# Reshaping a nanobody against a KilA-N domain-containing protein

The target is a KilA-N domain-containing protein, or possibly one domain of it, from an unclassified Pseudanabaena. The binder is a 117-residue nanobody, numbered sequentially.

Target sequence: MTLIQHVYKAVTIDQRPADGYINLNQMADATGKRIDNWLKNQSTKDLIAEFESLTTSNSRELNPAIVTQEGRFGGGTWAHPDIAIQFAMWCSPSFALRVSQWVRQWLTTGKRPSTHELENMTVRQLRYELQRAKNWYKLIDCHLGQIKQEAMFEAIKFEQQEMDLDEDEVS

Starting nanobody: QVQLVESGGGLVQAGDSLRLSCAASGRTFNFPKMGWFRQAPGKERERVASISEIGGLTDYADSVKGRFTISRDNAKRTLYLQMNTLKPEDTAVYYCAAVDPDLNNYWGQGTQVTVSS

Modelled complex:
Amino acid sequence: MTLIQHVYKAVTIDQRPADGYINLNQMADATGKRIDNWLKNQSTKDLIAEFESLTTSNSRELNPAIVTQEGRFGGGTWAHPDIAIQFAMWCSPSFALRVSQWVRQWLTTGKRPSTHELENMTVRQLRYELQRAKNWYKLIDCHLGQIKQEAMFEAIKFEQQEMDLDEDEVS
Amino acid sequence: QVQLVESGGGLVQAGDSLRLSCAASGRTFNFPKMGWFRQAPGKERERVASISEIGGLTDYADSVKGRFTISRDNAKRTLYLQMNTLKPEDTAVYYCAAVDPDLNNYWGQGTQVTVSS
Repeated sequence: MTLIQHVYKAVTIDQRPADGYINLNQMADATGKRIDNWLKNQSTKDLIAEFESLTTSNSRELNPAIVTQEGRFGGGTWAHPDIAIQFAMWCSPSFALRVSQWVRQWLTTGKRPSTHELENMTVRQLRYELQRAKNWYKLIDCHLGQIKQEAMFEAIKFEQQEMDLDEDEVS
Repeated sequence: QVQLVESGGGLVQAGDSLRLSCAASGRTFNFPKMGWFRQAPGKERERVASISEIGGLTDYADSVKGRFTISRDNAKRTLYLQMNTLKPEDTAVYYCAAVDPDLNNYWGQGTQVTVSS
């Protein structure tokens, strides 16, 4: 079985292709942190409990947030991608801040103004709303990988002169 | 290859206690999470309790909280469910479940628990 590999701070981080579980040991090593220290935090225990409660609402299956495998080359502590992201945020304050910025951008760009609201905006407000829509498409790209959406392609065609991928215009 | 075998079921009176056991066979006892499920006649199978290896976290269905206790003994490769203050509504087939590190789920054949009034 071939692992999916990601690069984080010039370190390879493995992901299992069958289920998407991500190696926590490699993240811990890359940041000088310890998985044991993270696991003993009450906030981590609460997070794991919430994840497992939500994912076992289907009464037929058990869904562990974290698994440990023995073995030299396939061994380690592996976590569901949602849990692994939380661990990465704990390991890296700079990454945690970046994730918070992505969520804030999503919250400010995820709702489109109504036609009535658009009709009452100034030119400056309209440019701000256009930039928010562009940022929303960037966020979709980050989360969906290879997905090509009809609406996104059509929006790009109709706004071809307005496409600006500079993140500094988001604020 | 992995087999789960439940035992300890039977017919009891309301208010009685039972302890269910689930013995795991196979080469390893590496289950990040184990649990008990039950299915009453004409109803869907429901989670009763689960126990996670990491953090020692237990979780219970609302209908059994305070009456049932899940535990595991890794040395004996056994999962337990202590059922106290049994009610007729607890009548069901009880299934042991486990998940391995590759996320394969394993199920026992079930043990009948019948609680008469």

The target's site spans a helical face around Ile48 and Glu52, a loop from Arg60 to Pro64, and the strand carrying Ile66 and Val67, with Arg16, Asp19 and Tyr21 alongside. All structures and all judgments about binding are computed, not measured. Each design is built on and compared with the working design, the best so far. Replaced residues belong to the binder, and the partners they touch belong to the target.

## Pro101 to Phe and Asn105 to Gln

In CDR3, Pro101 rests against target Val67, Thr68 and Gln69, its backbone hydrogen-bonded to Arg16. Asn105 bonds to the Leu62 backbone. Against the starting nanobody, the variant wins on predicted affinity and becomes the working design.

Phe101 keeps proline's contacts and adds Gly74, Gly75 and Trp78, while the longer Gln105 also reaches Glu61 and the Arg60 backbone. Glycines leave room for a ring to lie close, which may help, although either replacement could contribute.

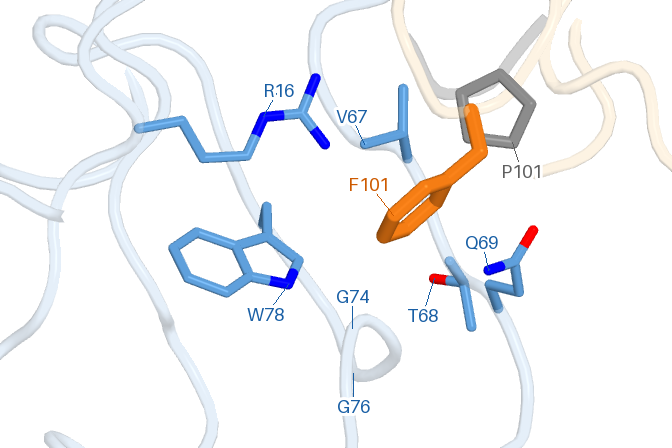
Pro101 to Phe near Arg16, Val67 and Trp78, with the old side chain gray, the new one orange and target residues blue. Here and below, any dashes link polar atoms that lie close in one sampled model; the discussion ignores those that don't recur across predictions.

## Asn30 to Leu and Phe101 to Leu

Asn30 in CDR1 only grazes target Thr68 and Gln69, while Phe101 covers the patch from Val67 to Trp78. This variant is predicted to be much the weaker binder.

Leu30 finds no lasting partner, and Leu101 retains only Gln69 and the backbone bond to Arg16. Losing the ring's broad surface is the likelier cause.

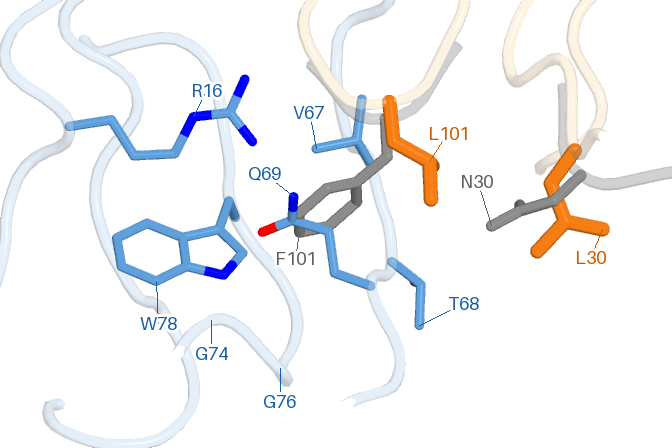
Phe101 to Leu and Asn30 to Leu, with target Thr68, Gln69 and Trp78.

## Gly35 to Ile and Ala97 to Leu

Gly35 in CDR1 and Ala97 in CDR3 both brush target Leu62. Modelled association is about on par with the working design, which stays unchanged.

Ile35 now presses against Leu62, but binder Val99 loses that contact and Leu97 remains marginal. One hydrophobic contact may simply replace another.

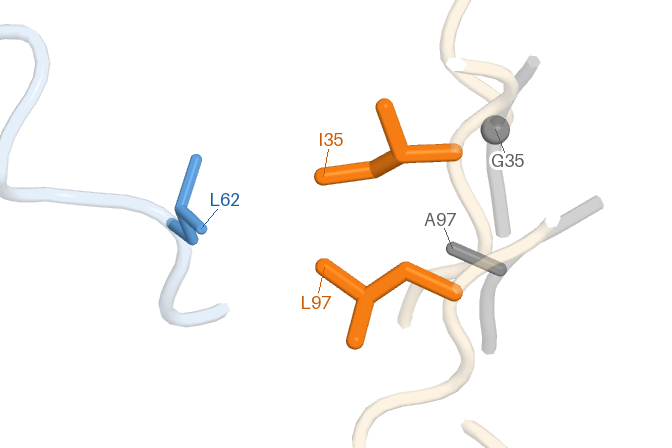
Gly35 to Ile and Ala97 to Leu beside target Leu62.

## Lys33 to Met and Glu53 to Asn

Lys33 in CDR1 forms a salt bridge with target Glu52 and lies against Leu62 and Pro64. Glu53 in CDR2 has no stable partner. With these replacements, the nanobody is expected to bind more readily, and both are carried forward.

Met33 gives up the salt bridge but keeps those neighbors and adds Asn63, while Asn53 stays free. Elsewhere, binder Glu44 pairs with target Arg60. An uncharged, flexible chain may suit the nonpolar Leu62 and Pro64, and removing Glu53 may ease repulsion from a partly acidic surface.

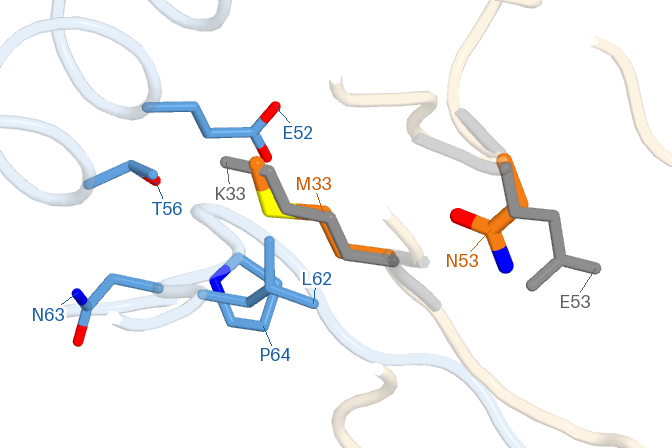
Lys33 to Met and Glu53 to Asn, with target Glu52, Leu62 and Pro64.

## Ile54 to Phe and Asp100 to Phe

Ile54 in CDR2 contacts target Leu39 and Ile66, and Asp100 in CDR3 skims Val67. The modelled complex weakens sharply.

Phe54 loses Ile66, Phe100 finds no partner, and binder Phe101 slips off Gly75. A rigid ring may fit poorly where branched isoleucine bridges two aliphatic side chains.

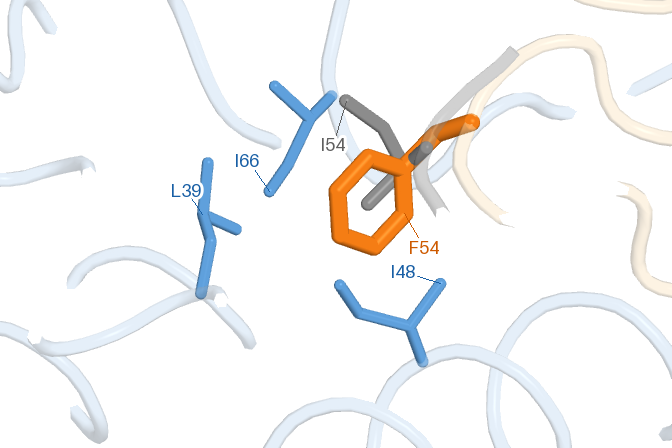
Ile54 to Phe among target Leu39, Ile48 and Ile66.

## Ser52 to Met and Asp102 to Ile

Ser52 in CDR2 lightly touches target Glu52, as Asp102 in CDR3 does Arg16 and Asp19. Carrying both replacements, the nanobody is predicted to be a far weaker binder.

No reliable bound arrangement emerges, so contacts cannot explain the loss. Both replacements put hydrophobic groups beside charged residues, which may be costly.

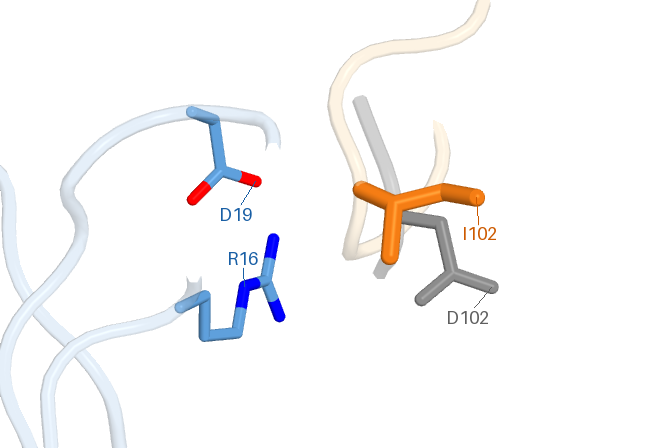
Asp102 to Ile near target Arg16 and Asp19, laid onto the earlier design's pose.

## Phe101 to Leu and Leu103 to Trp

Phe101 reaches target Trp78, and its CDR3 neighbor Leu103 nestles against Asp19, Tyr21 and Pro64. Against the working design, this variant loses heavily on computed affinity.

Its placement is uncertain. Leu101 has already appeared in a poor design, so any crowding by tryptophan cannot be judged separately.

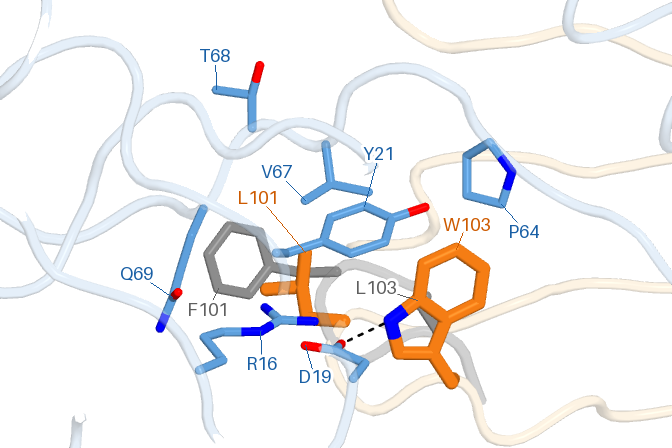
Leu103 to Trp and Phe101 to Leu, with target Tyr21, Pro64 and Val67.

## Met33 to Tyr and Phe101 to Ile

Met33 touches target Glu52 and Leu62 through Pro64, while Phe101 lies over the strand and glycine loop. The variant is modelled as by far the weaker binder.

Tyr33 loses Leu62 and Asn63, and Ile101 loses Thr68, Gly74, Gly75 and Trp78. The salt bridge to target Arg60 also disappears. Like leucine, isoleucine seems unable to stand in for the ring, though tyrosine may share the blame.

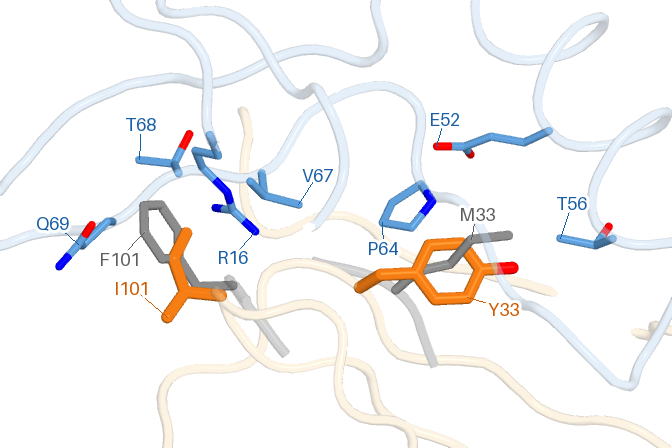
Phe101 to Ile and Met33 to Tyr, with target Glu52, Pro64 and Val67.

## Leu57 to Arg and Asp102 to Met

Leu57 in CDR2 leans on target Ile48, and Asp102 sits at the fringe of Arg16 and Asp19. Predicted association roughly matches the working design, and neither replacement is kept.

Arg57 shifts to Ala49, and Met102 lies along Arg16. Both positions appear tolerant, so hydrophobicity at 102 is not in itself harmful.

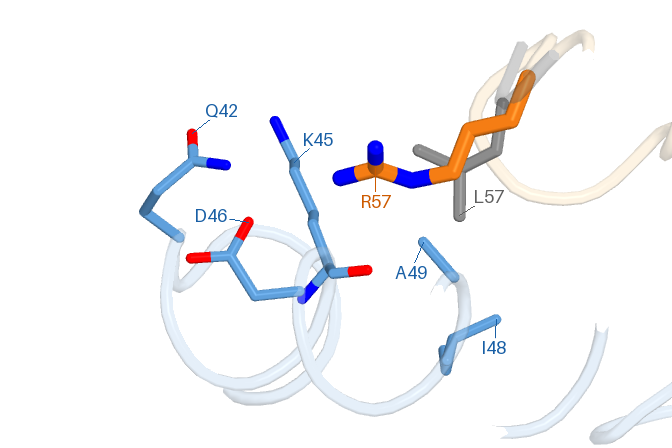
Leu57 to Arg near target Lys45, Ile48 and Ala49.

## Ala97 to Gly and Leu103 to Tyr

Ala97 contacts target Leu62, and Leu103 occupies the space by Tyr21 and Pro64. The nanobody is now expected to bind much less readily.

The model cannot place it with confidence. Glycine may loosen the base of CDR3, or tyrosine may be too large for leucine's niche.

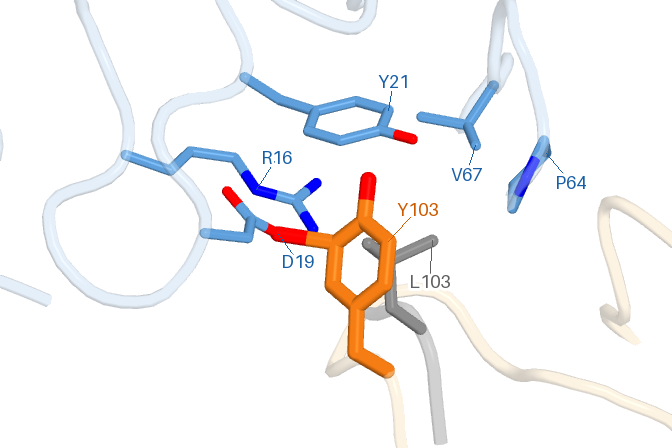
Leu103 to Tyr near target Asp19, Tyr21 and Pro64.

## Pro32 to Ser and Leu103 to Ser

Pro32 in CDR1 meets target Pro64 and Val67, and Leu103 meets Pro64, Asp19 and Tyr21. With two serines, the predicted complex weakens greatly.

Ser32 keeps only Val67. Ser103 hydrogen-bonds to Arg16 and Asp19 but leaves Tyr21 and Pro64. Exposed hydrogen bonds compete with water and probably cannot repay the lost nonpolar packing.

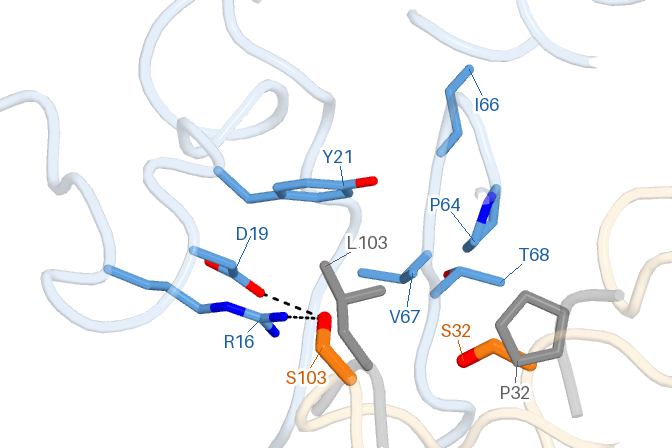
Leu103 to Ser and Pro32 to Ser, with target Arg16, Asp19 and Pro64.

## Ser52 to Arg and Gln105 to Trp

Ser52 grazes target Glu52, while Gln105 touches Glu61 and bonds to the Leu62 backbone. This variant is computed to be a much weaker binder than the working design.

Yet Arg52 gains Ile48 and a salt bridge with Glu52, and Trp105 adds packing against Leu62. These gains do not explain the result. Binder Pro32 loses Pro64 and binder Leu57 loses Ile48, suggesting that the added bulk displaces neighbors.

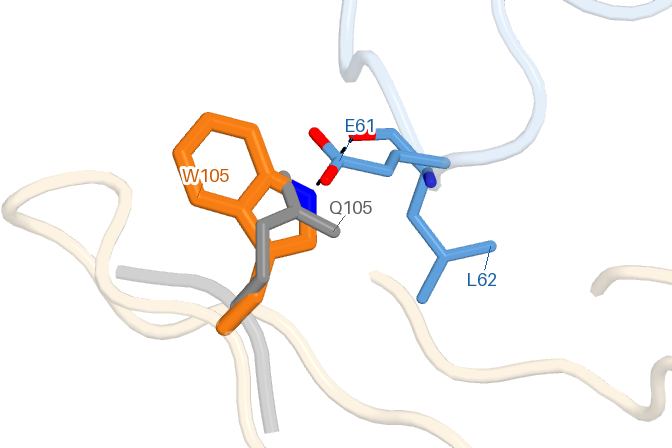
Gln105 to Trp beside target Glu61 and Leu62.

## Gly35 to Tyr and Val99 to Tyr

Gly35 lies just within reach of target Leu62, and Val99 in CDR3 sits against Leu62 and Pro64. The variant loses by a wide margin on predicted affinity.

No dependable complex is found. Two rings may overfill the space that receives this loop.

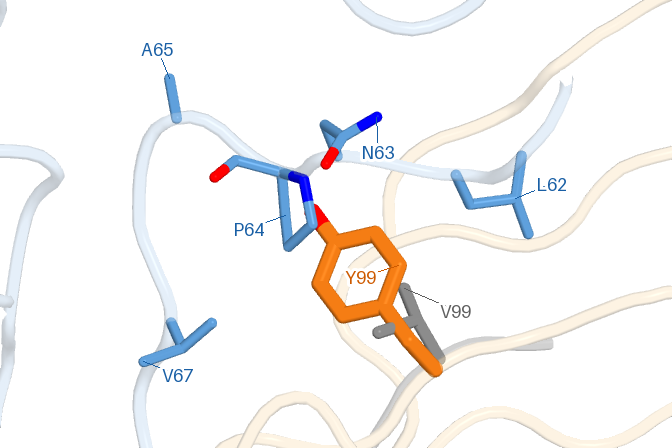
Val99 to Tyr near target Leu62 and Pro64, laid onto the earlier design's pose.

## Gly35 to Asp and Val99 to Phe

The same two residues flanking target Leu62 are replaced. Built from the working design, this variant is predicted to be far the weaker binder.

The binding mode is again unresolved. Burying a charge beside leucine is generally costly, and a ring at 99 is common to both poor designs.

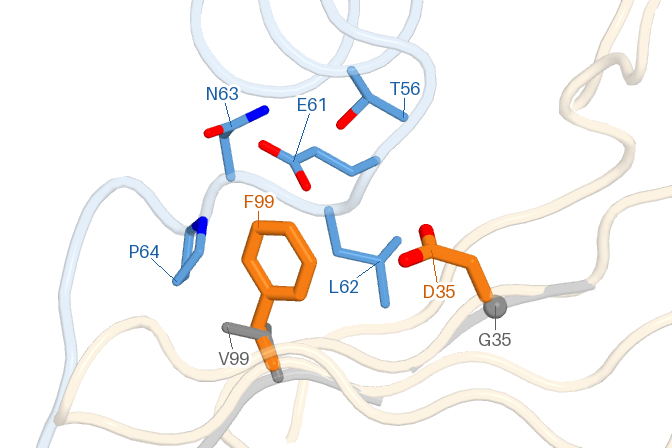
Val99 to Phe and Gly35 to Asp near target Leu62 and Pro64, laid onto the earlier design's pose.

## Gly35 to Leu and Leu103 to Tyr

Gly35 borders target Leu62, and Leu103 contacts Asp19, Tyr21 and Pro64. Modelled association is strongly disfavored relative to the working design.

There is no trustworthy structure to inspect. Because isoleucine was tolerated at 35, suspicion falls more on Tyr103, though leucine's different branching could matter.

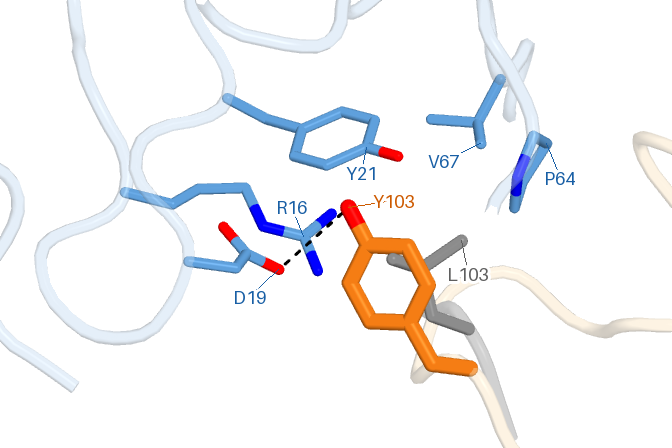
Leu103 to Tyr, with target Arg16, Tyr21 and Pro64.

## Phe31 to Asn and Asp102 to Asn

Phe31 in CDR1 makes no lasting target contact, and Asp102 only skirts Arg16 and Asp19. The nanobody is predicted to bind more readily, and this becomes the working design.

Neither asparagine adds a contact. Binder Asn53 gains a hydrogen bond to the target Ile66 backbone, while binder Pro32 loses Pro64 and Val67. The benefit may come indirectly from loop rearrangement, but the contacts leave its cause unclear.

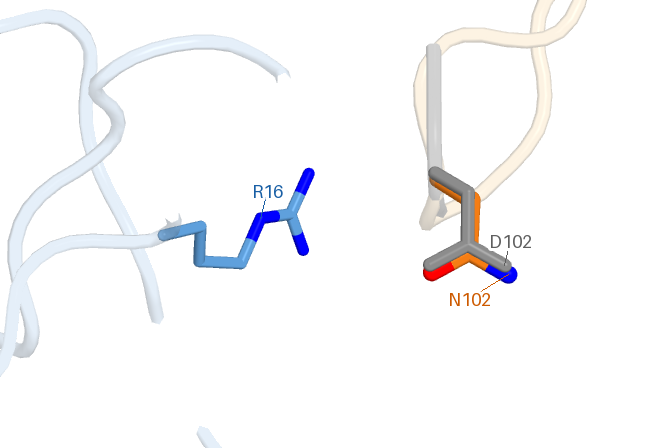
Asp102 to Asn beside target Arg16.

## Ala98 to Leu and Leu103 to Ser

Ala98 in CDR3 has only glancing contact with target Leu62, while Leu103 still lies against Asp19, Tyr21 and Pro64. The computed complex weakens.

Leu98 gains nothing, and Ser103 again trades Tyr21 and Pro64 for hydrogen bonds to Arg16 and Asp19. The repetition supports a need for hydrophobic packing here.

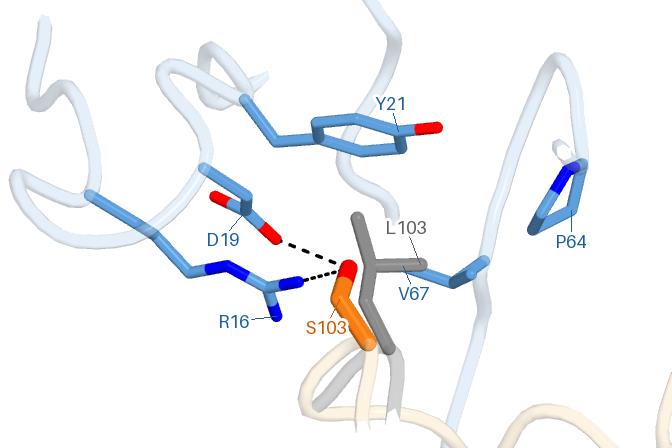
Leu103 to Ser among target Arg16, Asp19 and Tyr21.

## Phe101 to Tyr and Asn102 to Ser

Phe101 covers target Val67 through Gln69, Gly74, Gly75 and Trp78, while Asn102 brushes Arg16 and Asp19. Carrying these replacements, the nanobody is expected to be a weaker binder, so neither is kept.

Tyr101 hydrogen-bonds to Trp78 and the Gly74 backbone but no longer packs against the glycines. Ser102 stays peripheral, and binder Asn53 loses its bond to Ile66. The hydroxyl may disturb the ring's close fit, although serine could also contribute.

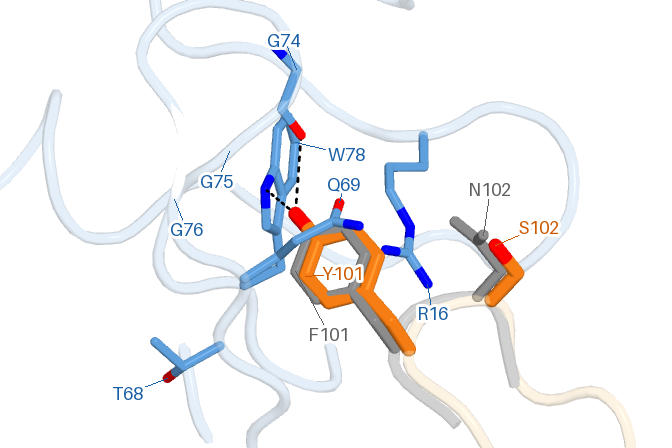
Phe101 to Tyr and Asn102 to Ser, with target Gly74, Gly75 and Trp78.

## What the predictions favor

The best design carries Asn31, Met33, Asn53, Phe101, Asn102 and Gln105. It has a confidently modelled interface and is predicted to bind far better than the starting nanobody.

Final nanobody: QVQLVESGGGLVQAGDSLRLSCAASGRTFNNPMMGWFRQAPGKERERVASISNIGGLTDYADSVKGRFTISRDNAKRTLYLQMNTLKPEDTAVYYCAAVDFNLNQYWGQGTQVTVSS

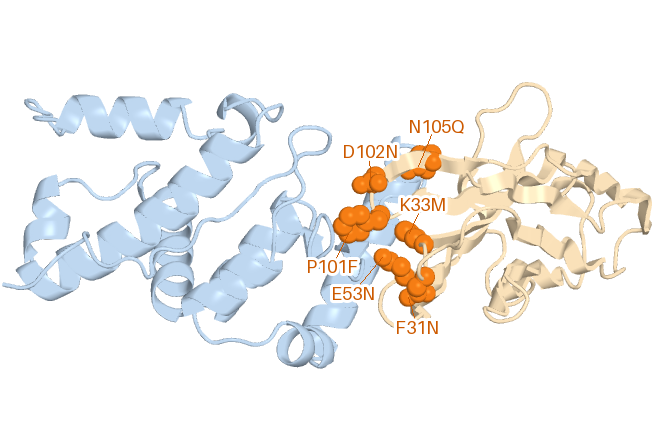
The final complex, with the target pale blue, the binder pale orange and side chains that differ from the start as orange spheres.

Replacements came in pairs, so individual preferences remain inferences. The predictions favor phenylalanine at binder position 101, spanning target Val67 to Trp78, and leucine at 103, against Tyr21 and Pro64. Around target Leu62 and Pro64, they favor flexible Met33 and compact Val99. Binder Ile54 suits the aliphatic patch at Ile48 and Ile66, and small Ser52 suits target Glu52.

Polar binder residues complete the interface: Asn53 and Gln105 bond to the target backbone, and framework Glu44 pairs with target Arg60. Binder positions 57 and 102 appear more permissive.

The predictions disfavor aliphatic side chains at 101, rings at 33, 54, 99 or 103, and long side chains at 52. They also warn against trading snug nonpolar packing for extra hydrogen bonds.